The antibody Fv studied here covers a surface of a gammaproteobacterial PAS domain-containing protein where an acidic loop and helix lie beside strands bearing a lysine and an exposed tryptophan. All structures are modeled, and the effects on binding are estimates that no experiment has tested.

Target sequence: MLFGRKSRAVESAAKDEDLAWRLDAIGQNVATIRFTPDGQILSANPLFLAAVGYSADELVGKHHRIFCDEDYQASAAYVRFWKELASGTPQRGVFKRLRRDGTPVWLEATYFPVKNAEGAVVEVQKIAA

Starting Fv: VH: DVQLQESGPSLVKPSQTLSLTCSVTGDSMSSRKQSWIRKFPGNRLEYMGFVNPNDYTNYNPSLKSRISITRDTSKNQYYLDLNSVTTEDTATYYCANGSGSYWGQGTLVTVSA VL: DIVLTQSPATLSVTPGNSVSLSCRASQSIFYAVHWYQQKSHESPRLLIKYADNLHSGIPSRFSGSGSGTDFTLSINSVETEDFGMYFCQQDFSSFSTFGGGTKLEIK

Here is the predicted structure of the unmutated complex.
Amino acid sequence: MLFGRKSRAVESAAKDEDLAWRLDAIGQNVATIRFTPDGQILSANPLFLAAVGYSADELVGKHHRIFCDEDYQASAAYVRFWKELASGTPQRGVFKRLRRDGTPVWLEATYFPVKNAEGAVVEVQKIAA
Amino acid sequence: DVQLQESGPSLVKPSQTLSLTCSVTGDSMSSRKQSWIRKFPGNRLEYMGFVNPNDYTNYNPSLKSRISITRDTSKNQYYLDLNSVTTEDTATYYCANGSGSYWGQGTLVTVSA
Amino acid sequence: DIVLTQSPATLSVTPGNSVSLSCRASQSIFYAVHWYQQKSHESPRLLIKYADNLHSGIPSRFSGSGSGTDFTLSINSVETEDFGMYFCQQDFSSFSTFGGGTKLEIK
């Protein structure tokens, strides 16, 4: 045990642990899902899985279009939705999405780009209620 | 070019099962939700239900005890079975894709003794 | 069940004039309303998806508006081929319903 003073390594580890607690609290209270910039599903938390009726194994590697009705996923608006996210523009609103059983779920949500240190979009995070 | 066509009997007796087939050409049904809708005399439309690509079904609650929607993706066909029909089931029956952008021509089914 | 009430039941119009058709939902359905045209002896034809998105191949004289409970289909400068039945549909809930329809007829 360090004698109570915080070194740079100890302070960095404490910050990392604090971020983990905050992220866990968020994940326990809102539905979340992560995407590549072009819409491939990276991961989803249990609240999101429950809302859409999929298991995690069914989602990873699939595209966001599986949650969308057929007309929308084929539309120019859908292409633009992902182009804007990939270019750094958030998207927010109330979205009709489809559960695995084809019934609708309505998600009030924000999709926001996650940028790296160079400012390039590397992920899209969705938070939904 | 996507086309849907209903086929089946035009006359069914009360208490029998109404069975219709929807044949789809120009598209694969394995990735599409497919619906059945009927139009009563007097121009009232009723959504009957759907089957989705994962083989889940969702039925109109008023029909839930009598209706079955199934599919055979190898034949590109969807099926409607409506049990225990009465004269109140006389209608034009349509199949349609889930978005409503493609409809069959409709088939009139009369339920009469 | 979500009830869609269409008004008027019949609307008489002289070609060249503009009209608006109403669809009112018994509860908020956000933007989950679609509009169809059906002429005699034809299948329904999709006009508008999600309140205001004009479907491919539909003339620009058709437009949709509204959100929540009140929705409108507008036809600017009605043409003779526009006469027929018009229906709204909701797919907000797990169980879809249609309105009772508006008949658009020549004055």

Residues are numbered sequentially along each chain, without an antibody numbering scheme, and binder residues are labeled heavy or light. The heavy chain meets the target's Glu70, Asp71 and the Arg100 to Gly102 turn, while the light chain lies across target Val94, Lys96 and Trp106. Each mutant is compared with the parent sequence, the best design up to that point.

The first mutant combines heavy Arg32Asp and Tyr56Asn with light Phe30Tyr and Asp91Tyr. In the parent sequence, heavy Arg32 and light Asp91 form salt bridges with target Glu70 and Lys96, heavy Tyr56 lies against target Arg100 and Asp101, and light Phe30 covers target Val94 and Trp106. Predicted affinity is far lower. The model finds no reliable binding mode, plausibly because both charge pairs are gone and an acid is placed near Glu70.

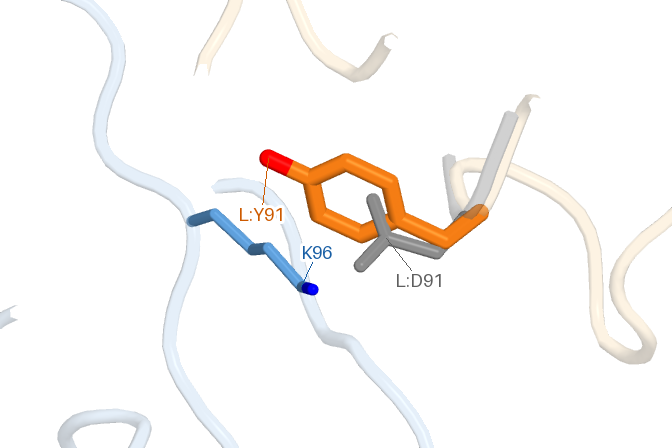
Light Asp91Tyr is overlaid on the parent pose near target Lys96, with the old side chain gray, the new one orange and target residues blue. Here and below, any dashes link polar atoms that lie close in one sampled model; some don't hold up in repeat predictions, and the text doesn't count them.

Heavy Asn54Ile replaces a hydrogen bond donor to the backbone of target Arg100, and the accompanying heavy Ser101Tyr alters a residue with no persistent contact. This mutant ranks far lower. Its placement is uncertain, but the branched isoleucine may fit poorly, or the tyrosine may crowd CDR-H3.

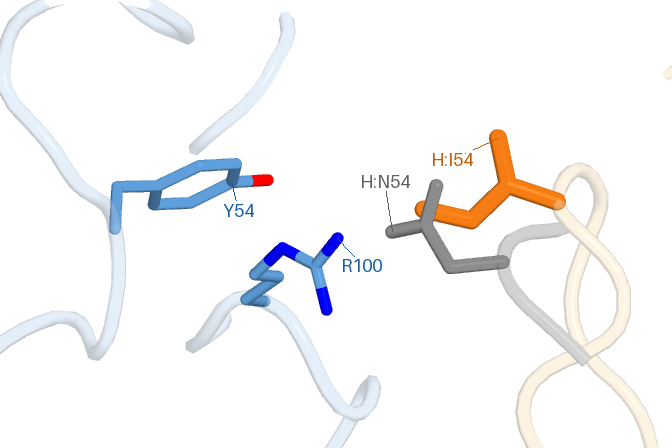
Heavy Asn54Ile is shown with target Tyr54 and Arg100.

Another mutant carries heavy Arg32Ser with light Tyr50Lys, Asp91Arg and Phe92Leu. Besides the two salt bridges, these mutations affect light Tyr50, which hydrogen bonds to target Asp69 and Lys96, and light Phe92, which rests on target Trp106. It is expected to be a much weaker binder. No dependable pose emerges, and repulsion between Lys96 and two new positive charges is a likely contributor.

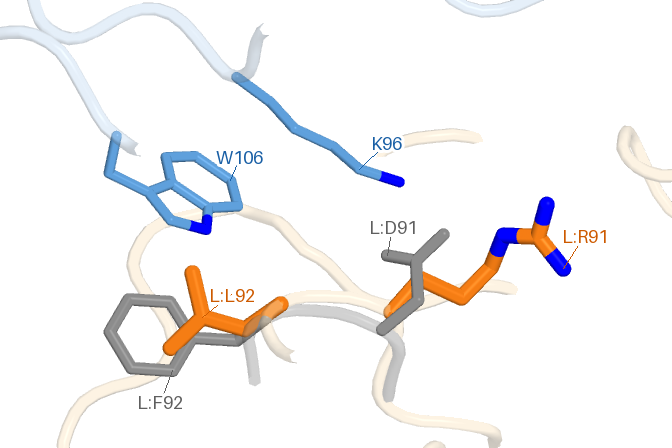
Light Phe92Leu and Asp91Arg are overlaid on the parent pose beside target Lys96 and Trp106.

Light Phe30Met, Asp91Ala, Phe92Asn and Ser94Val together change two rings on target Trp106, the acid paired with target Lys96 and a serine against target Thr103. The set is expected to hurt binding severely. The complex cannot be modeled with confidence, perhaps because aromatic packing and a charge pair are lost at once.

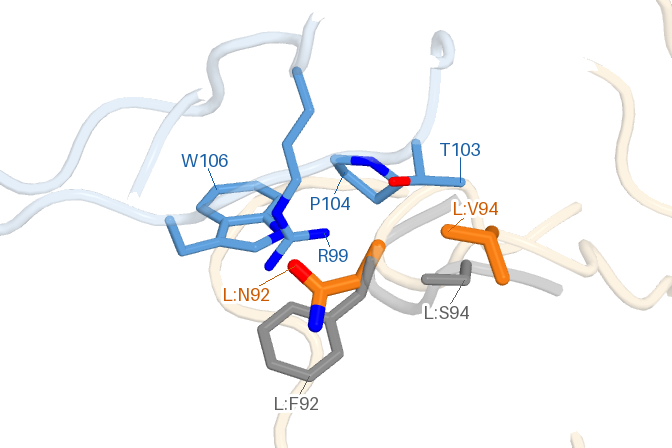
Light Ser94Val and Phe92Asn are overlaid on the parent pose with target Arg99, Thr103, Pro104 and Trp106.

Heavy Tyr56Glu and light Phe92Ile replace the rings lying on target Arg100 and Asp101 and on target Trp106, respectively. Predicted affinity is again far lower. The pose is unresolved, though glutamate could repel Asp101 and isoleucine offers the indole no flat face.

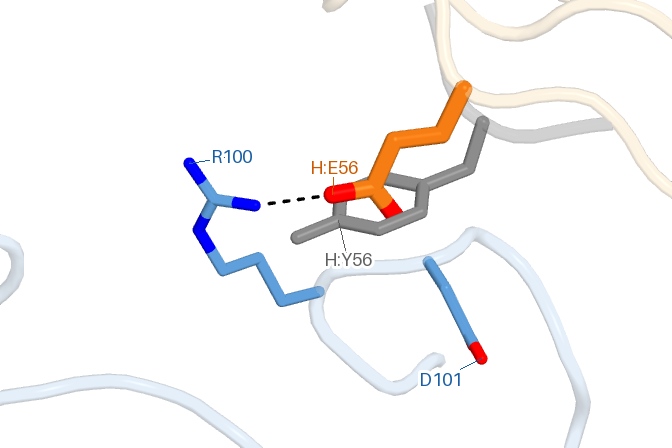
Heavy Tyr56Glu is shown beside target Arg100 and Asp101.

Heavy Ser31Arg, Arg32Asn and Asn54Gln are next tested with light Phe30Leu. The serine has no lasting contact, while the other three engage target Glu70, the Arg100 backbone, and Val94 and Trp106, respectively. The mutant ranks about level with the parent sequence. Heavy Arg31 stays clear of the target, heavy Asn32 touches Glu70 without a salt bridge, heavy Gln54 only grazes Arg100, and light Leu30 retains Trp106 alone. Heavy Ser99 also gains contact with Glu70. The lost salt bridge and hydrogen bond therefore appear dispensable in this combination.

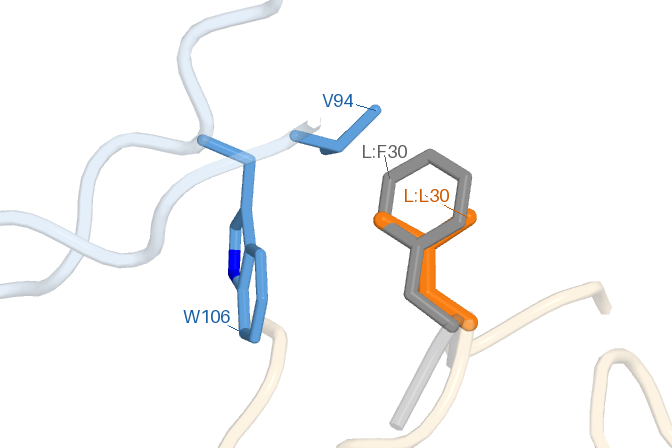
Light Phe30Leu is shown with target Val94 and Trp106.

Heavy Asn54Phe and light Phe30Ile revisit the asparagine bonded to the target Arg100 backbone and the ring over target Val94 and Trp106. This pair is expected to help, and it becomes the parent sequence. Heavy Phe54 lies against target Tyr54 and Arg100, and light Ile30 keeps contact with Trp106. Elsewhere, heavy Lys33 bonds to the target Gly102 backbone, light Tyr31 reaches target Lys96, and light Lys49 meets target Asp71. A flat ring may suit Tyr54 and Arg100 better than the isoleucine or glutamine tried earlier, although neither mutation is tested alone.

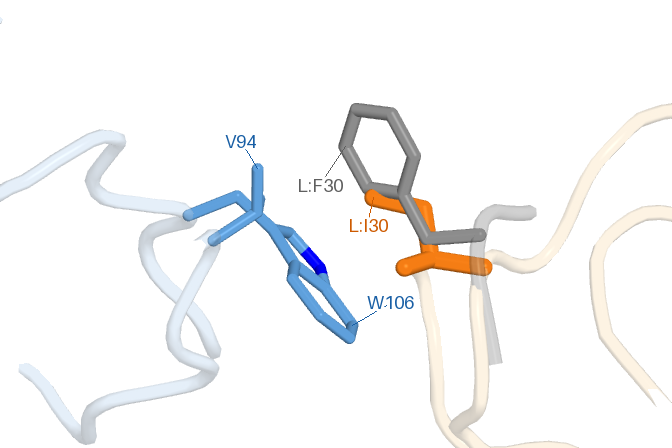
Light Phe30Ile is shown with target Val94 and Trp106.

Light Tyr31Ile is paired with light Ser93Asp. The tyrosine hydrogen bonds to the backbone of target Val94 and Lys96 and lies against Lys96 and Trp106, whereas the serine merely brushes target Pro104. The mutant ranks lower. Light Ile31 makes no stable contact, light Asp93 remains peripheral, and heavy Arg32 loses its packing against target Glu70. The likely cause is that isoleucine has neither the reach nor the hydroxyl to engage the strand.

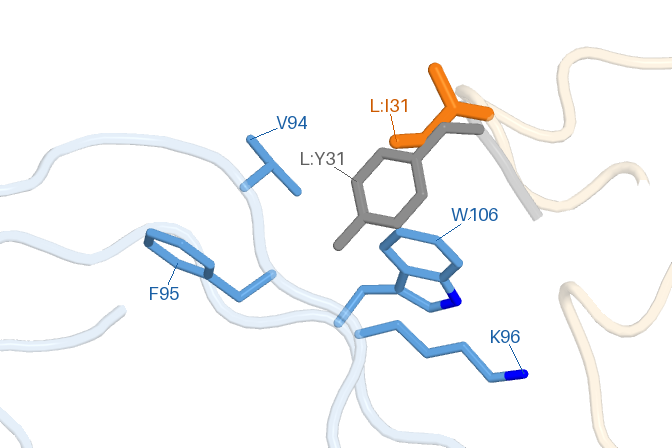
Light Tyr31Ile is shown with target Val94, Phe95, Lys96 and Trp106.

Light Ile30Gly removes a side chain from target Trp106, while light Ser94Phe enlarges the residue against target Thr103. A much weaker binder is expected. With no credible pose, lost hydrophobic cover and crowding near Thr103 both remain possible explanations.

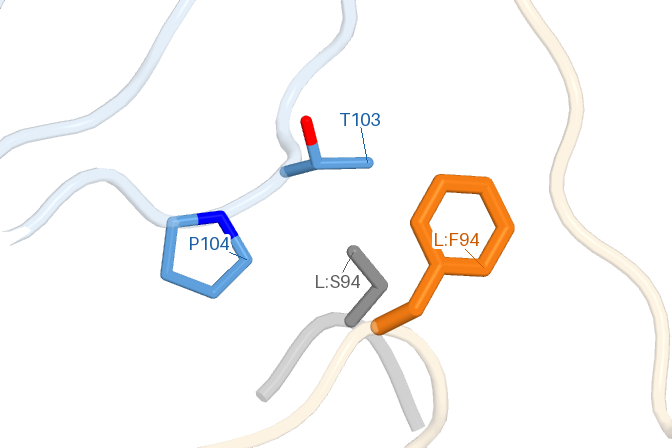
Light Ser94Phe is shown beside target Thr103 and Pro104.

Heavy Phe50Ile and light Tyr31Trp alter the ring on target Gly102 and the tyrosine bonded to the strand backbone. The combination ranks far lower. The model cannot place it reliably, but tryptophan may be unable to reproduce the hydroxyl's bonds, and isoleucine may cover the glycine poorly.

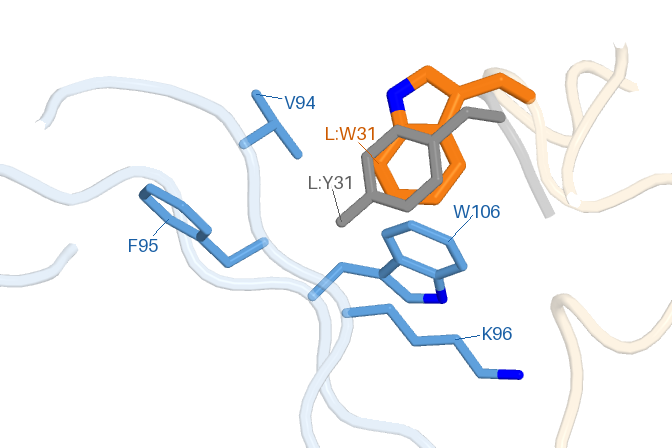
Light Tyr31Trp is shown with target Val94, Phe95, Lys96 and Trp106.

Heavy Lys33Ile replaces the donor to the target Gly102 backbone, and light Ser93Asp is repeated at the margin near target Pro104. Predicted affinity is essentially unchanged. Both new residues make only glancing contact with those partners. The lysine's bond thus seems to add little, and the tolerance of light Asp93 points to light Tyr31Ile as the source of the earlier decline.

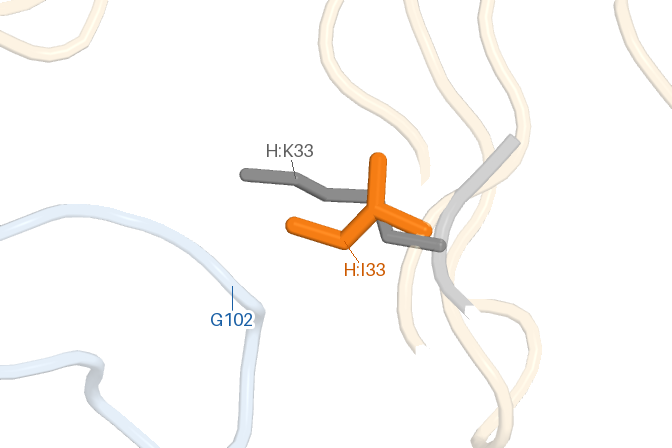
Heavy Lys33Ile is shown beside target Gly102.

Heavy Phe50Tyr and Ser99Asn come with light Tyr50Ala and Ser94Asn. The original residues contact target Gly102, Asp71, both Asp69 and Lys96, and Thr103, respectively. These mutations are expected to hurt. Heavy Tyr50 adds hydrogen bonds to the target backbone from Asp101 to Thr103, heavy Asn99 touches Glu70 and Asp71, and light Asn94 stays on Thr103. However, light Ala50 loses contact with the target, and heavy Lys33 no longer bonds to Gly102. Removal of the light-chain tyrosine probably outweighs the gains.

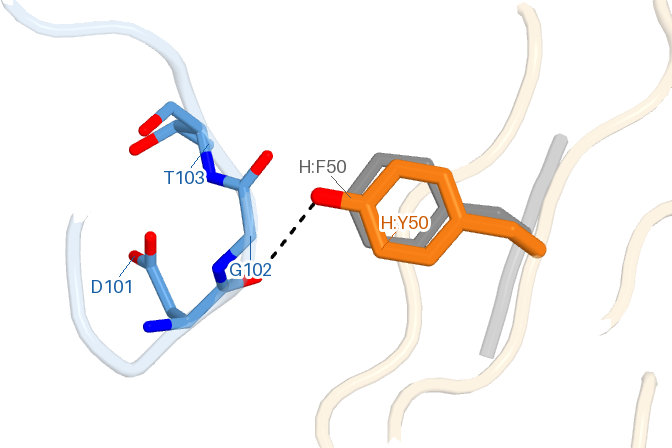
Heavy Phe50Tyr is shown with target Asp101, Gly102 and Thr103.

Heavy Lys33Arg, Tyr56Ile, Ser99Thr and Gly100Leu are introduced together. The first three positions contact target Gly102, Arg100 and Asp101, and Asp71, respectively, while the glycine has no regular partner. The mutant is expected to be a stronger binder and becomes the parent sequence. Heavy Arg33 forms a salt bridge and a backbone hydrogen bond with target Glu70, lies against target Leu98, and bonds to the Gly102 backbone. Heavy Thr99 touches target Asp69 and hydrogen bonds to Asp71, heavy Ile56 retains only Asp101, and heavy Leu100 makes no consistent contact. Heavy Arg32 gives up its salt bridge, and light Tyr31 and Lys49 lose their packing on Lys96 and Asp71. Better pairing with the acidic patch may explain the gain, although no single mutation can be credited.

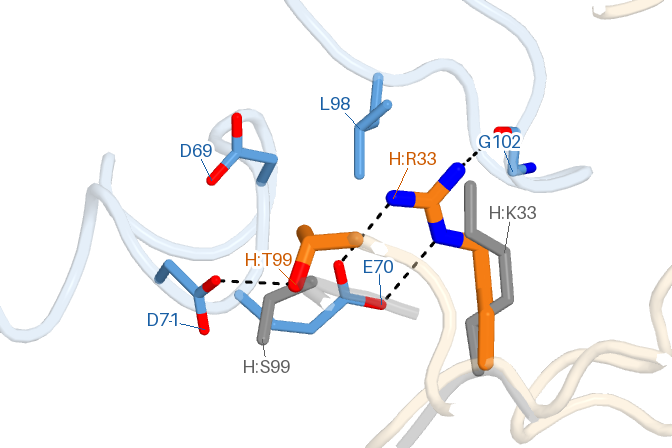
Heavy Lys33Arg and Ser99Thr are shown with target Asp69, Glu70, Asp71, Leu98 and Gly102.

Heavy Pro53Gln and light Phe95His change two residues that have no sustained contact with the target. Predicted affinity is higher, and both mutations are kept. Neither new side chain engages the target, and heavy Asn52 loses a hydrogen bond to the target Asp101 backbone, so the contacts do not explain the improvement.

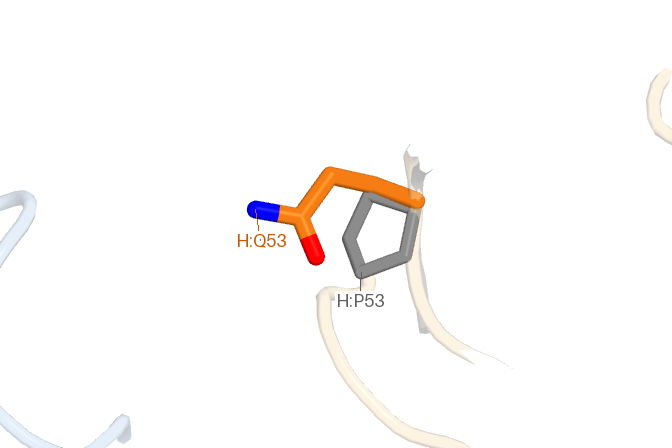
Heavy Pro53Gln is shown with no target residue close enough to draw.

This mutant is the best design overall, ranking far above the starting Fv with a confidently modeled interface. It carries heavy Lys33Arg, Pro53Gln, Asn54Phe, Tyr56Ile, Ser99Thr and Gly100Leu, and light Phe30Ile and Phe95His.

Final Fv: VH: DVQLQESGPSLVKPSQTLSLTCSVTGDSMSSRRQSWIRKFPGNRLEYMGFVNQFDITNYNPSLKSRISITRDTSKNQYYLDLNSVTTEDTATYYCANGTLSYWGQGTLVTVSA VL: DIVLTQSPATLSVTPGNSVSLSCRASQSIIYAVHWYQQKSHESPRLLIKYADNLHSGIPSRFSGSGSGTDFTLSINSVETEDFGMYFCQQDFSSHSTFGGGTKLEIK

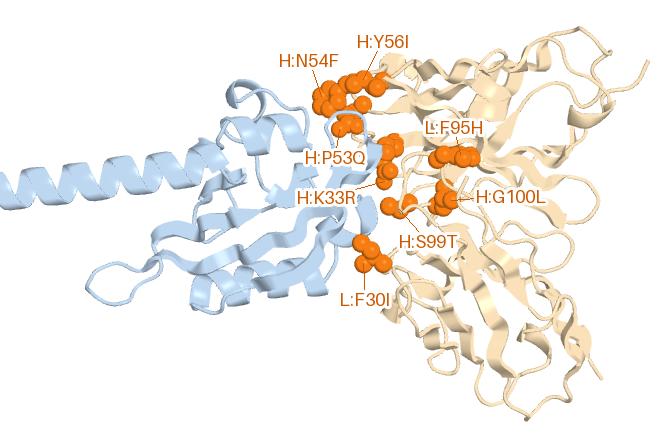
The whole final complex is shown with the target pale blue, the binder pale orange and side chains that differ from the start as orange spheres.

On the heavy chain, the predictions favor arginine at 33 for target Glu70 and Gly102, a small hydroxyl side chain at 99 for target Asp71, and aromatic rings at 50 and 54 for target Gly102 and the Tyr54 and Arg100 pair. On the light chain, they favor tyrosine at 31 for the strand backbone, tyrosine at 50 and aspartate at 91 around target Lys96, and a hydrophobic residue at 30 with phenylalanine at 92 on target Trp106. Light 93 appears tolerant. The models argue against acids at heavy 32 or 56, positive charges near target Lys96, bulk at light 94 or heavy 101, and replacement of either light-chain tyrosine. Because every mutant combines mutations, these preferences at individual positions remain inferences.